Substitutions in an antibody Fv designed against vitellogenin-1

An aspartate on a loop of the target, Caenorhabditis elegans vitellogenin-1 (vit-1), stood out in this site because both chains of the starting antibody touched it. The rest of the site combined hydrophobic strand residues with lysines and glutamates. None of these binders was made or assayed, and all structures and outcomes were computed.

Target: SVCKVQKNQIRTFDDVLYNTPLTTCYSLIAKDCSEEPTFAVLSKKTEKNSEEMIIKVIRGEQEIVAQLQNEEIRVKVDGKKILSEDYSAHQIERLGESDIVIELPEGEVRFDGYTIKTQLPSYSRKNQLCGLCGNNDDESTNEFYTSDNTETKDIEEFHRSYLLKNEECE

Starting design: VH: EVQLVQSGAEVKKPGSSVKVSCKASGGTFSNYAISWVRQAPGQGLEWMGAIIPIFGTANYAQKFQGRVTITADESTSTAYMELSSLRSEDTAVYYCARGKYRNSAFDIWGQGTLVTVSS VL: NFMLTQPHSVSESPGKTVTISCTRSSGSIASNYVQWYQQRPGSAPTTVIYEDNQRPSGVPDRFSGSIDSSSNSASLTISGLKTEDEADYYCQSYDSSTHWVVFGGGTKLTVL

Co-folded model of the target and the binder:
């Protein structure tokens, strides 16, 4: 299953397409919400009116942040910039100047500054995933589950529940 | 502005547990690293462990593995540190501190919580 | 994992320059950023240097940080010493293999 975030839209793991009003605040894109989480994927826009994003992947005890700078992907691991020759030591693959793959325990995240593709096995973590990419339950319905696991048909309530507001963002 | 406000001083007996809270005001909590650092009287700073609340899993310094539990409650913007099987050498000021990443400086510190372990 | 070793104390006169060292026991000092904190009695620490040599807003430019790969150490340098600089100073780094934060033992700076 693949969740795709691009051009202010999300296509969920369950193939539901909707507009996503990402902001300069991080939003939770996809997370293992089991009792022992293995990954989380977050994203924000670089600027309010931009389609360019910053991605944060939390995986085990590492935080990986990536964004385009000068048409080239720049990566930080736990806050330290790393060079492309060190990517493999951190289970990151560079596919081109602006395109990387970040490994997950059972899948991967591909990112090029404008598109986030989170790929997981179709049977993986059924009903234990949370975030804007949905729960991967093979149902293509208009019903969404907020961060407190409340079912809603209100897309804005769904989005707000995964938004991480603070004073550094809007 | 963002502040970290910790619970008040505690006096504990050996063998008991203590749970210290750390509440963020200003809403900058879930995607930051929240560390716990202690300082015994006249001694240096000692890192105990950290949590990234949105992820929900903590990591711990080897010395404290098995005795410390660090948790967070996103709904109240509060992190907690619980230290069990207390001994007199656990007498210290316990700080919570926020960093943007695990490999970054702590940009906000709580005021500290004195825990005194005595019989 | 590694240790960070600092001198226990240093002293110097007002107006002079002091350097506080922070030596890493194994692995390279340059493999992760070094931070420096100032702690006055009864107060929480505050950051004076981050990412090896950067100053937070409000920290005077007489505070500087550096890395010396040949001695495997970091240094905090305070020029134009003032009596208000009298404090404990801690270096801090990160052990990527264990994901632990590591503090140095601390240095008491006395301004005489």
């Amino acid at each position: 299953s693949v969740c795709k975030v691009q051009k202010n839209q999300i296509r969920t793991f369950d193939d539901v397409l909707y507009n996503t009003p990402l902001t300069t605040c991080y939003s939770l894109i996809a997370k293992d919400c089991s009792e022992e989480p293995t990954f989380a994927v977050l994203s924000k826009k670089t600027e309010k009116n931009s389609e360019e994003m910053i991605i944060k992947v939390i995986r085990g005890e590492q935080e990986i942040v990536a964004q385009l700078q000068n048409e080239e992907i720049r990566v930080k691991v736990d806050g330290k910039k790393i060079l492309s020759e060190d990517y493999s030591a951190h289970q990151i693959e560079r596919l081109g100047e602006s395109d990387i793959v970040i490994e997950l325990p059972e899948g991967e995240v591909r990112f090029d500054g404008y598109t986030i593709k989170t790929q997981l096995p179709s049977y993986s973590r059924k009903n234990q995933l949370c975030g804007l990419c949905g729960n991967n339950d093979d149902e293509s319905t208009n019903e969404f589950y907020t961060s407190d696991n409340t079912e809603t048909k209100d897309i804005e309530e769904f989005h707000r529940s995964y938004l991480l507001k603070n004073e550094e963002c809007e | 502005e963002v502040q970290l406000v910790q619970s008040g001083a505690e006096v504990k007996k050996p063998g008991s547990s203590v749970k210290v809270s750390c509440k963020a005001s200003g809403g900058t909590f879930s995607n930051y690293a929240i560390s716990w650092v202690r300082q015994a009287p006249g001694q240096g700073l000692e890192w105990m462990g950290a949590i990234i609340p949105i992820f929900g899993t903590a990591n711990y310094a080897q010395k404290f593995q098995g005795r410390v539990t660090i948790t967070a409650d996103e709904s109240t913007s509060t992190a907690y540190m619980e230290l069990s099987s207390l001994r007199s050498e656990d007498t210290a000021v316990y700080y919570c501190a926020r960093g943007k990443y695990r490999n970054s400086a702590f940009d906000i510190w709580g005021q500290g919580t004195l825990v005194t372990v005595s019989s | 994992n590694f240790m960070l070793t600092q001198p226990h104390s240093v002293s110097e006169s007002p107006g002079k320059t002091v350097t506080i060292s922070c030596t890493r026991s194994s692995g390279s000092i340059a493999s992760n950023y070094v931070q420096w904190y100032q702690q006055r009695p009864g107060s929480a620490p505050t950051t004076v240097i981050y990412e090896d040599n950067q100053r937070p807003s409000g920290v005077p430019d007489r505070f500087s940080g550096s890395i010396d790969s040949s001695s495997n150490s970091a240094s905090l340098t305070i020029s134009g010493l003032k009596t208000e600089d009298e404090a404990d100073y801690y270096c801090q780094s990160y052990d990527s293999s264990t994901h632990w934060v590591v503090f140095g033992g601390g240095t008491k700076l006395t301004v005489l």

HC and LC mark residues of the binder's heavy and light variable domains, numbered sequentially along each chain. Each mutant was built on and compared with the working design, the best design up to that point.

1. The substitutions were glycine in place of HC Asn103 and glutamate in place of LC Gln54, and the predicted hold on the target was looser. In CDR-H3, HC Asn103 had rested against target Asp78 and shared a backbone hydrogen bond with it. Glycine kept neither contact, and LC Tyr94 also lost its hydrogen bond to that aspartate. LC position 54 had no steady target contact either way, so the losses around the aspartate were a plausible cause, though neither substitution was isolated. Both were discarded.

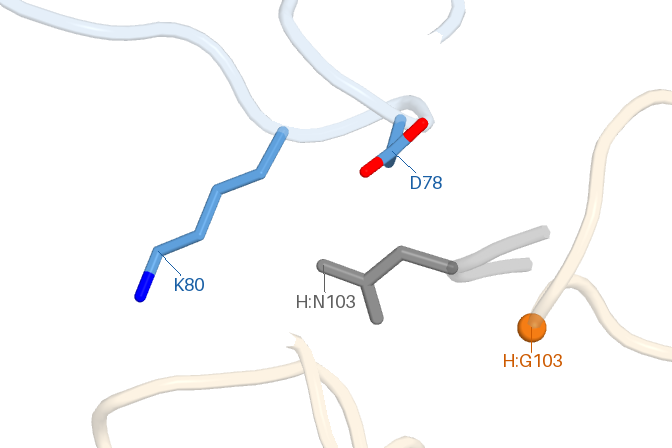
Glycine in place of HC Asn103 near target Asp78 and Lys80, with the old residue gray, the new one orange and the target's residues blue. The close-ups each come from a single predicted structure, whose polar contacts are dashed; the text goes by what most predictions agree on, which may be fewer bonds.

2. With aspartate in place of HC Asn31, the binder was predicted to bind about as before. This CDR-H1 residue kept its backbone hydrogen bond to target Lys56 and its contact with target Leu164, and its new negative charge added a salt bridge to the lysine. Other shifts, including a lost hydrogen bond between HC Tyr32 and target Glu168, may have offset the gain. The starting design was retained.

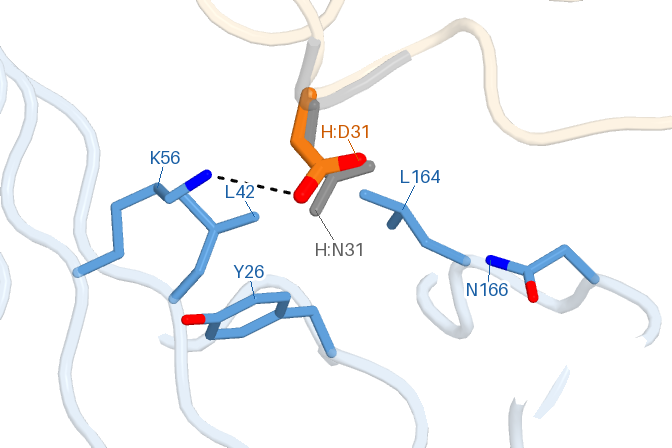
Aspartate in place of HC Asn31, with target Lys56 and Leu164.

3. Aspartate in place of HC Asn31, paired with histidine in place of LC Asn32, reduced predicted affinity. The salt bridge to target Lys56 formed again, while the CDR-L1 histidine only grazed target Lys80, as asparagine had. Since aspartate alone had been neutral, histidine appeared unfavorable in this background, although its contacts did not show why. Neither substitution was kept.

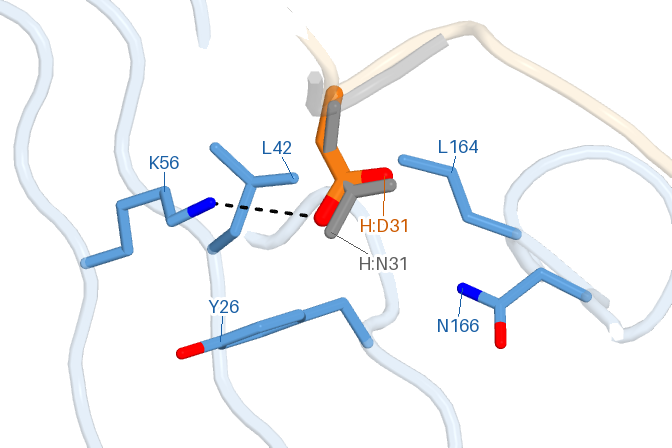
Aspartate in place of HC Asn31, shown among target Tyr26, Lys56 and Leu164.

4. When threonine was introduced in place of HC Phe55, modelled binding was weakened. The CDR-H2 phenylalanine had lain across target Pro37, Thr38, Phe39, Ile58 and Gly60, whereas threonine reached only the isoleucine. HC Ile52 and HC Ile54 picked up some packing, but a small polar side chain apparently could not replace the broad face of a ring. Phenylalanine stayed.

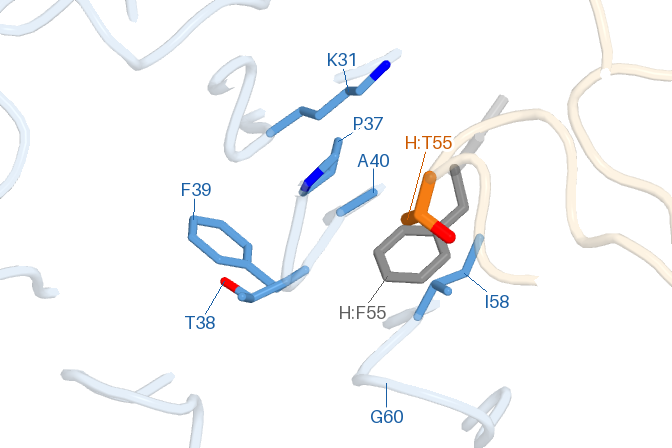
Threonine in place of HC Phe55, with target Pro37, Thr38, Phe39, Ile58 and Gly60.

5. A mutant with aspartate in place of HC Asn31 and threonine in place of HC Gly99 was evaluated, and it was predicted to bind far more strongly. The aspartate paired with target Lys56 and leaned on target Tyr26, while HC Ser30 gained hydrogen bonds to target Asn166 and the backbone of target Leu164. The threonine, in CDR-H3, made no steady target contact. Yet aspartate alone had been neutral, so threonine seemed to matter, by itself or in combination, perhaps by restraining a loop that glycine left flexible. This mutant became the working design.

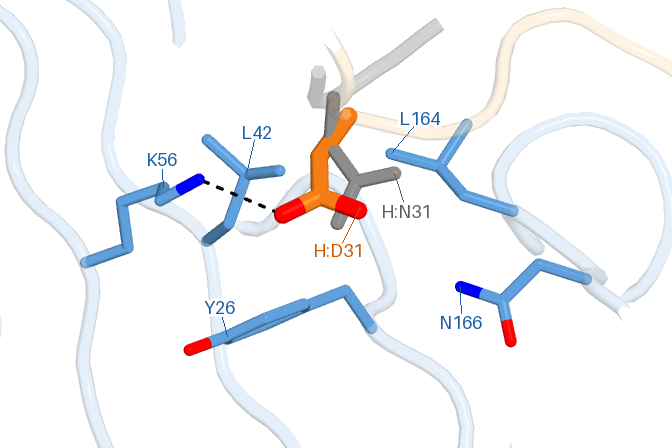
Aspartate in place of HC Asn31, with target Tyr26, Lys56, Leu164 and Asn166.

6. With valine in place of HC Asp31 and tyrosine in place of HC Phe55, the modelled interface was about as stable as before. Valine gave up the salt bridge to target Lys56 but lay against target Tyr26 and Leu164. Tyrosine preserved the ring's packing and added hydrogen bonds to the backbone of target Pro37, Thr38 and Gly60. Either both substitutions were tolerated or their effects cancelled, and neither was carried forward.

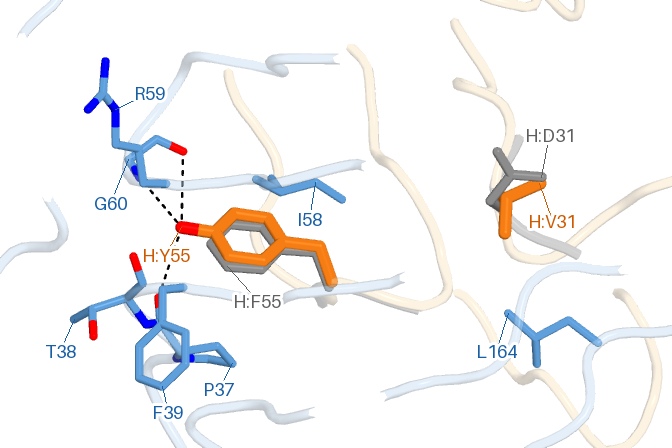
Tyrosine in place of HC Phe55 and valine in place of HC Asp31, with target Pro37, Thr38, Gly60 and Leu164.

7. The substitutions were phenylalanine in place of HC Ser30 and aspartate in place of LC Ser31, and the predicted hold was far looser. Phenylalanine touched target Leu164 but lacked serine's hydrogen bonds to that residue and to target Asn166. Salt bridges from HC Asp31 to target Lys56 and from HC Arg98 to target Glu167 also disappeared. LC position 31 kept its backbone hydrogen bond to target Lys80. The bulky ring may have displaced CDR-H1, though a cost from the LC aspartate could not be excluded. Both were dropped.

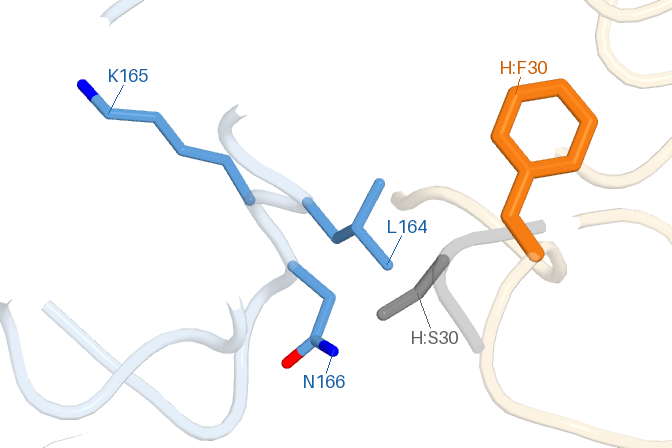
Phenylalanine in place of HC Ser30, with target Leu164, Lys165 and Asn166.

8. After serine was put in place of HC Thr99, glycine in place of HC Asn103 and histidine in place of LC Asn32, the binder was expected to bind more tightly. Histidine now lay against target Lys80 and hydrogen-bonded to the backbone of target Asp78. Glycine this time preserved the backbone bond to that aspartate, an interaction that needs no side chain, and serine had no steady target contact. No single substitution could be credited, but glycine and histidine had each appeared in a mutant predicted to bind less well, suggesting that context mattered. All three entered the working design.

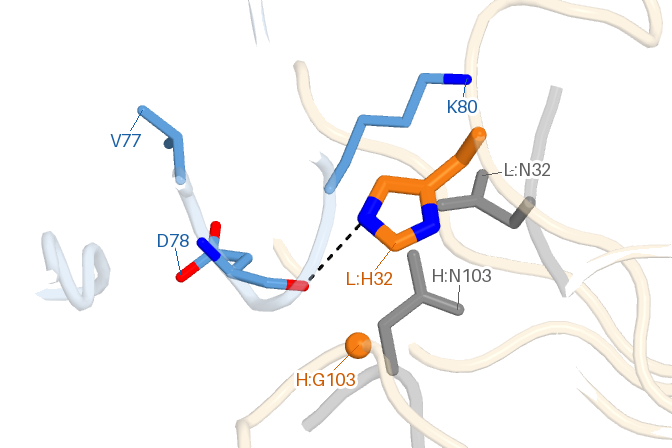
Glycine in place of HC Asn103 and histidine in place of LC Asn32, with target Val77, Asp78 and Lys80.

9. Proline in place of HC Ala58, together with asparagine in place of LC His32, was neutral for predicted affinity. HC position 58, in CDR-H2, made no steady target contact in either form. Asparagine lost the histidine's bond to target Asp78 and only brushed target Lys80, while HC Thr57 and LC His99 gained hydrogen bonds to the target backbone. The histidine's contacts therefore seemed dispensable or replaceable. The working design was unchanged.

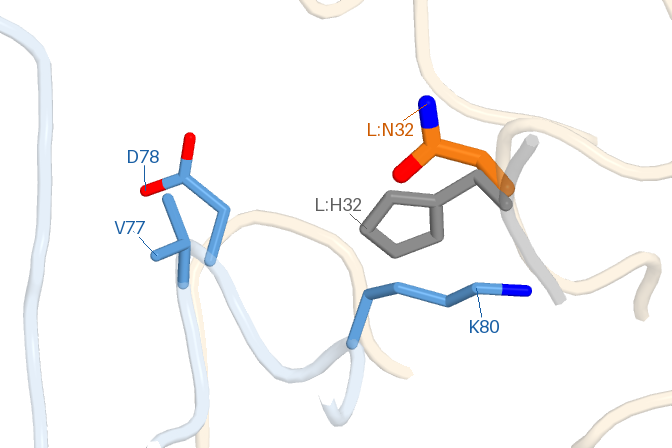
Asparagine in place of LC His32, with target Val77, Asp78 and Lys80.

10. When alanine in place of HC Ser99, asparagine in place of LC His32 and isoleucine in place of LC Val102 were introduced, computed binding was left essentially unchanged. The histidine's contacts were lost again, and LC His99 again gained a hydrogen bond to the backbone of target Glu61. Neither the alanine nor the CDR-L3 isoleucine steadily touched the target, and HC position 99 appeared not to need a hydroxyl group. None of these was adopted.

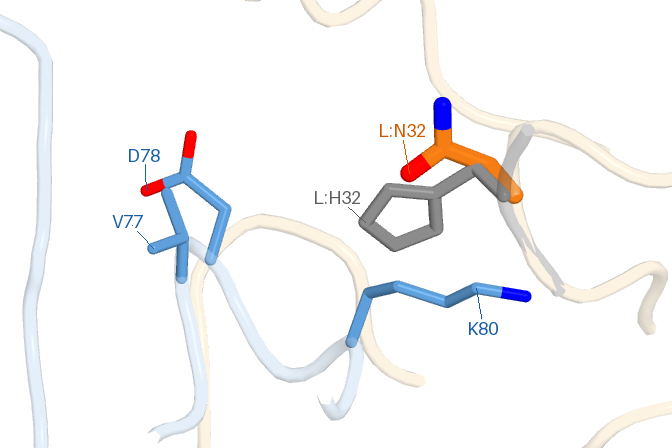
Asparagine in place of LC His32, shown beside target Asp78 and Lys80.

11. Serine in place of HC Asp31 was evaluated, and the mutant was predicted to bind about as strongly as the working design. Serine retained the backbone hydrogen bond to target Lys56, lost the salt bridge, and touched target Tyr26 instead of target Leu164. As in mutant 2, the charge pair seemed to add little, possibly because forming it costs both groups some hydration. Aspartate remained.

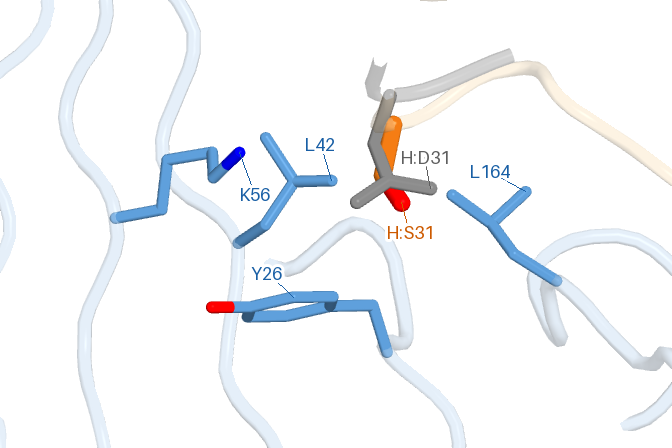
Serine in place of HC Asp31, with target Tyr26, Leu42, Lys56 and Leu164.

12. With proline in place of HC Thr28 and asparagine in place of LC Thr98, the modelled interface was slightly more stable. Proline kept the contact with target Asn166 and also reached target Glu168, and the backbone of HC Gly27 gained a hydrogen bond to target Glu167. LC position 98 still only skimmed target Glu61, while LC Tyr94 lost its hydrogen bond to target Asp78. Proline's rigid ring may have steadied CDR-H1, but its effect was not isolated. Both substitutions were carried forward.

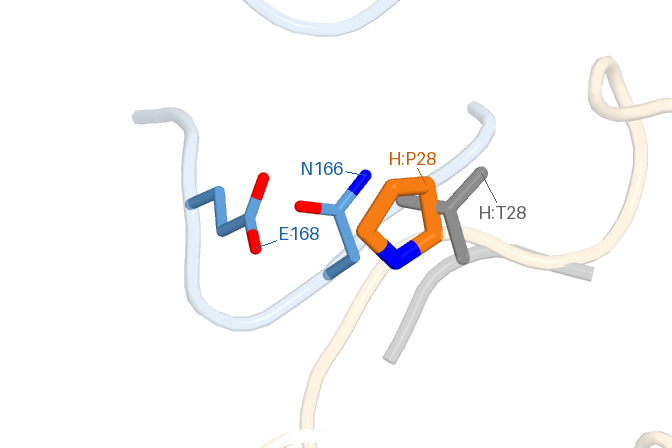
Proline in place of HC Thr28, with target Asn166 and Glu168.

13. The substitution was lysine in place of HC Ile52, and the predicted hold was far looser. This CDR-H2 isoleucine had nestled against target Ile58. The mutant could not be placed reliably on the target, so there were no new contacts to interpret. A long, charged side chain was plausibly a poor match for this hydrophobic spot. Isoleucine was retained.

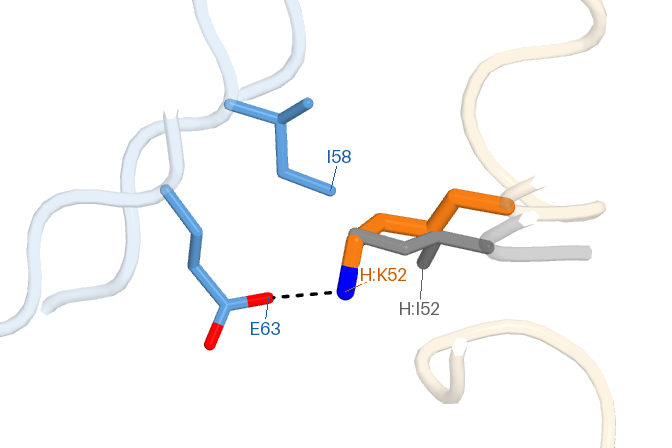
Lysine in place of HC Ile52, with target Ile58 and Glu63.

14. After glutamate was put in place of LC Tyr33, the binder was expected to bind much as before. The CDR-L1 tyrosine had lain along target Lys80 and hydrogen-bonded to the backbone of target Lys81. Glutamate hardly reached either lysine and formed no salt bridge, despite its complementary charge. A new contact between LC His32 and target Asp78 may have compensated, or the tyrosine may have contributed little. The substitution was not kept.

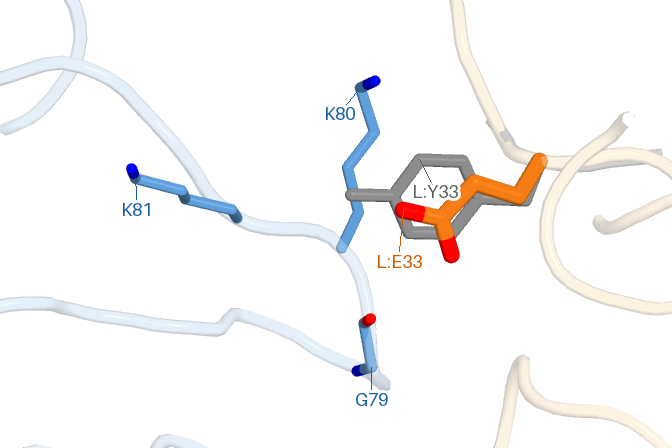
Glutamate in place of LC Tyr33, with target Gly79, Lys80 and Lys81.

The best design overall was mutant 12, which had a confidently modelled interface and was predicted to bind far better than the start. It differed from the start by HC Pro28, Asp31, Ser99 and Gly103, and by LC His32 and Asn98.

Final design: VH: EVQLVQSGAEVKKPGSSVKVSCKASGGPFSDYAISWVRQAPGQGLEWMGAIIPIFGTANYAQKFQGRVTITADESTSTAYMELSSLRSEDTAVYYCARSKYRGSAFDIWGQGTLVTVSS VL: NFMLTQPHSVSESPGKTVTISCTRSSGSIASHYVQWYQQRPGSAPTTVIYEDNQRPSGVPDRFSGSIDSSSNSASLTISGLKTEDEADYYCQSYDSSNHWVVFGGGTKLTVL

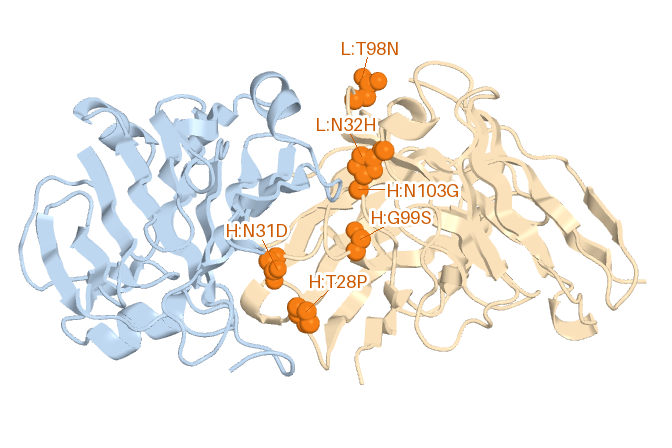
The final complex, with the target pale blue, the binder pale orange and the side chains that differ from the start as orange spheres.

Against this target, the predictions favored a hydrophobic CDR-H2. That meant an aromatic ring at HC position 55 over target Pro37, Thr38 and Phe39, and a nonpolar side chain at HC position 52 against target Ile58. HC Ile54 covered target Leu28, Leu42 and Leu164, while HC Tyr101 and HC Arg102 spanned the surface around target Glu63 and Asp78, although these binder residues were never varied.

In CDR-H3, the favored designs had a small residue other than glycine at HC position 99 and kept the backbone bond from HC position 103 to target Asp78, using either asparagine or glycine. In CDR-H1, they had serine at HC position 30 and, tentatively, proline at HC position 28. The salt bridge from HC position 31 and the side-chain contacts of LC positions 32 and 33 appeared optional. The predictions argued against shrinking the ring at HC position 55, placing a positive charge at HC position 52 and, less certainly, adding bulk at HC position 30.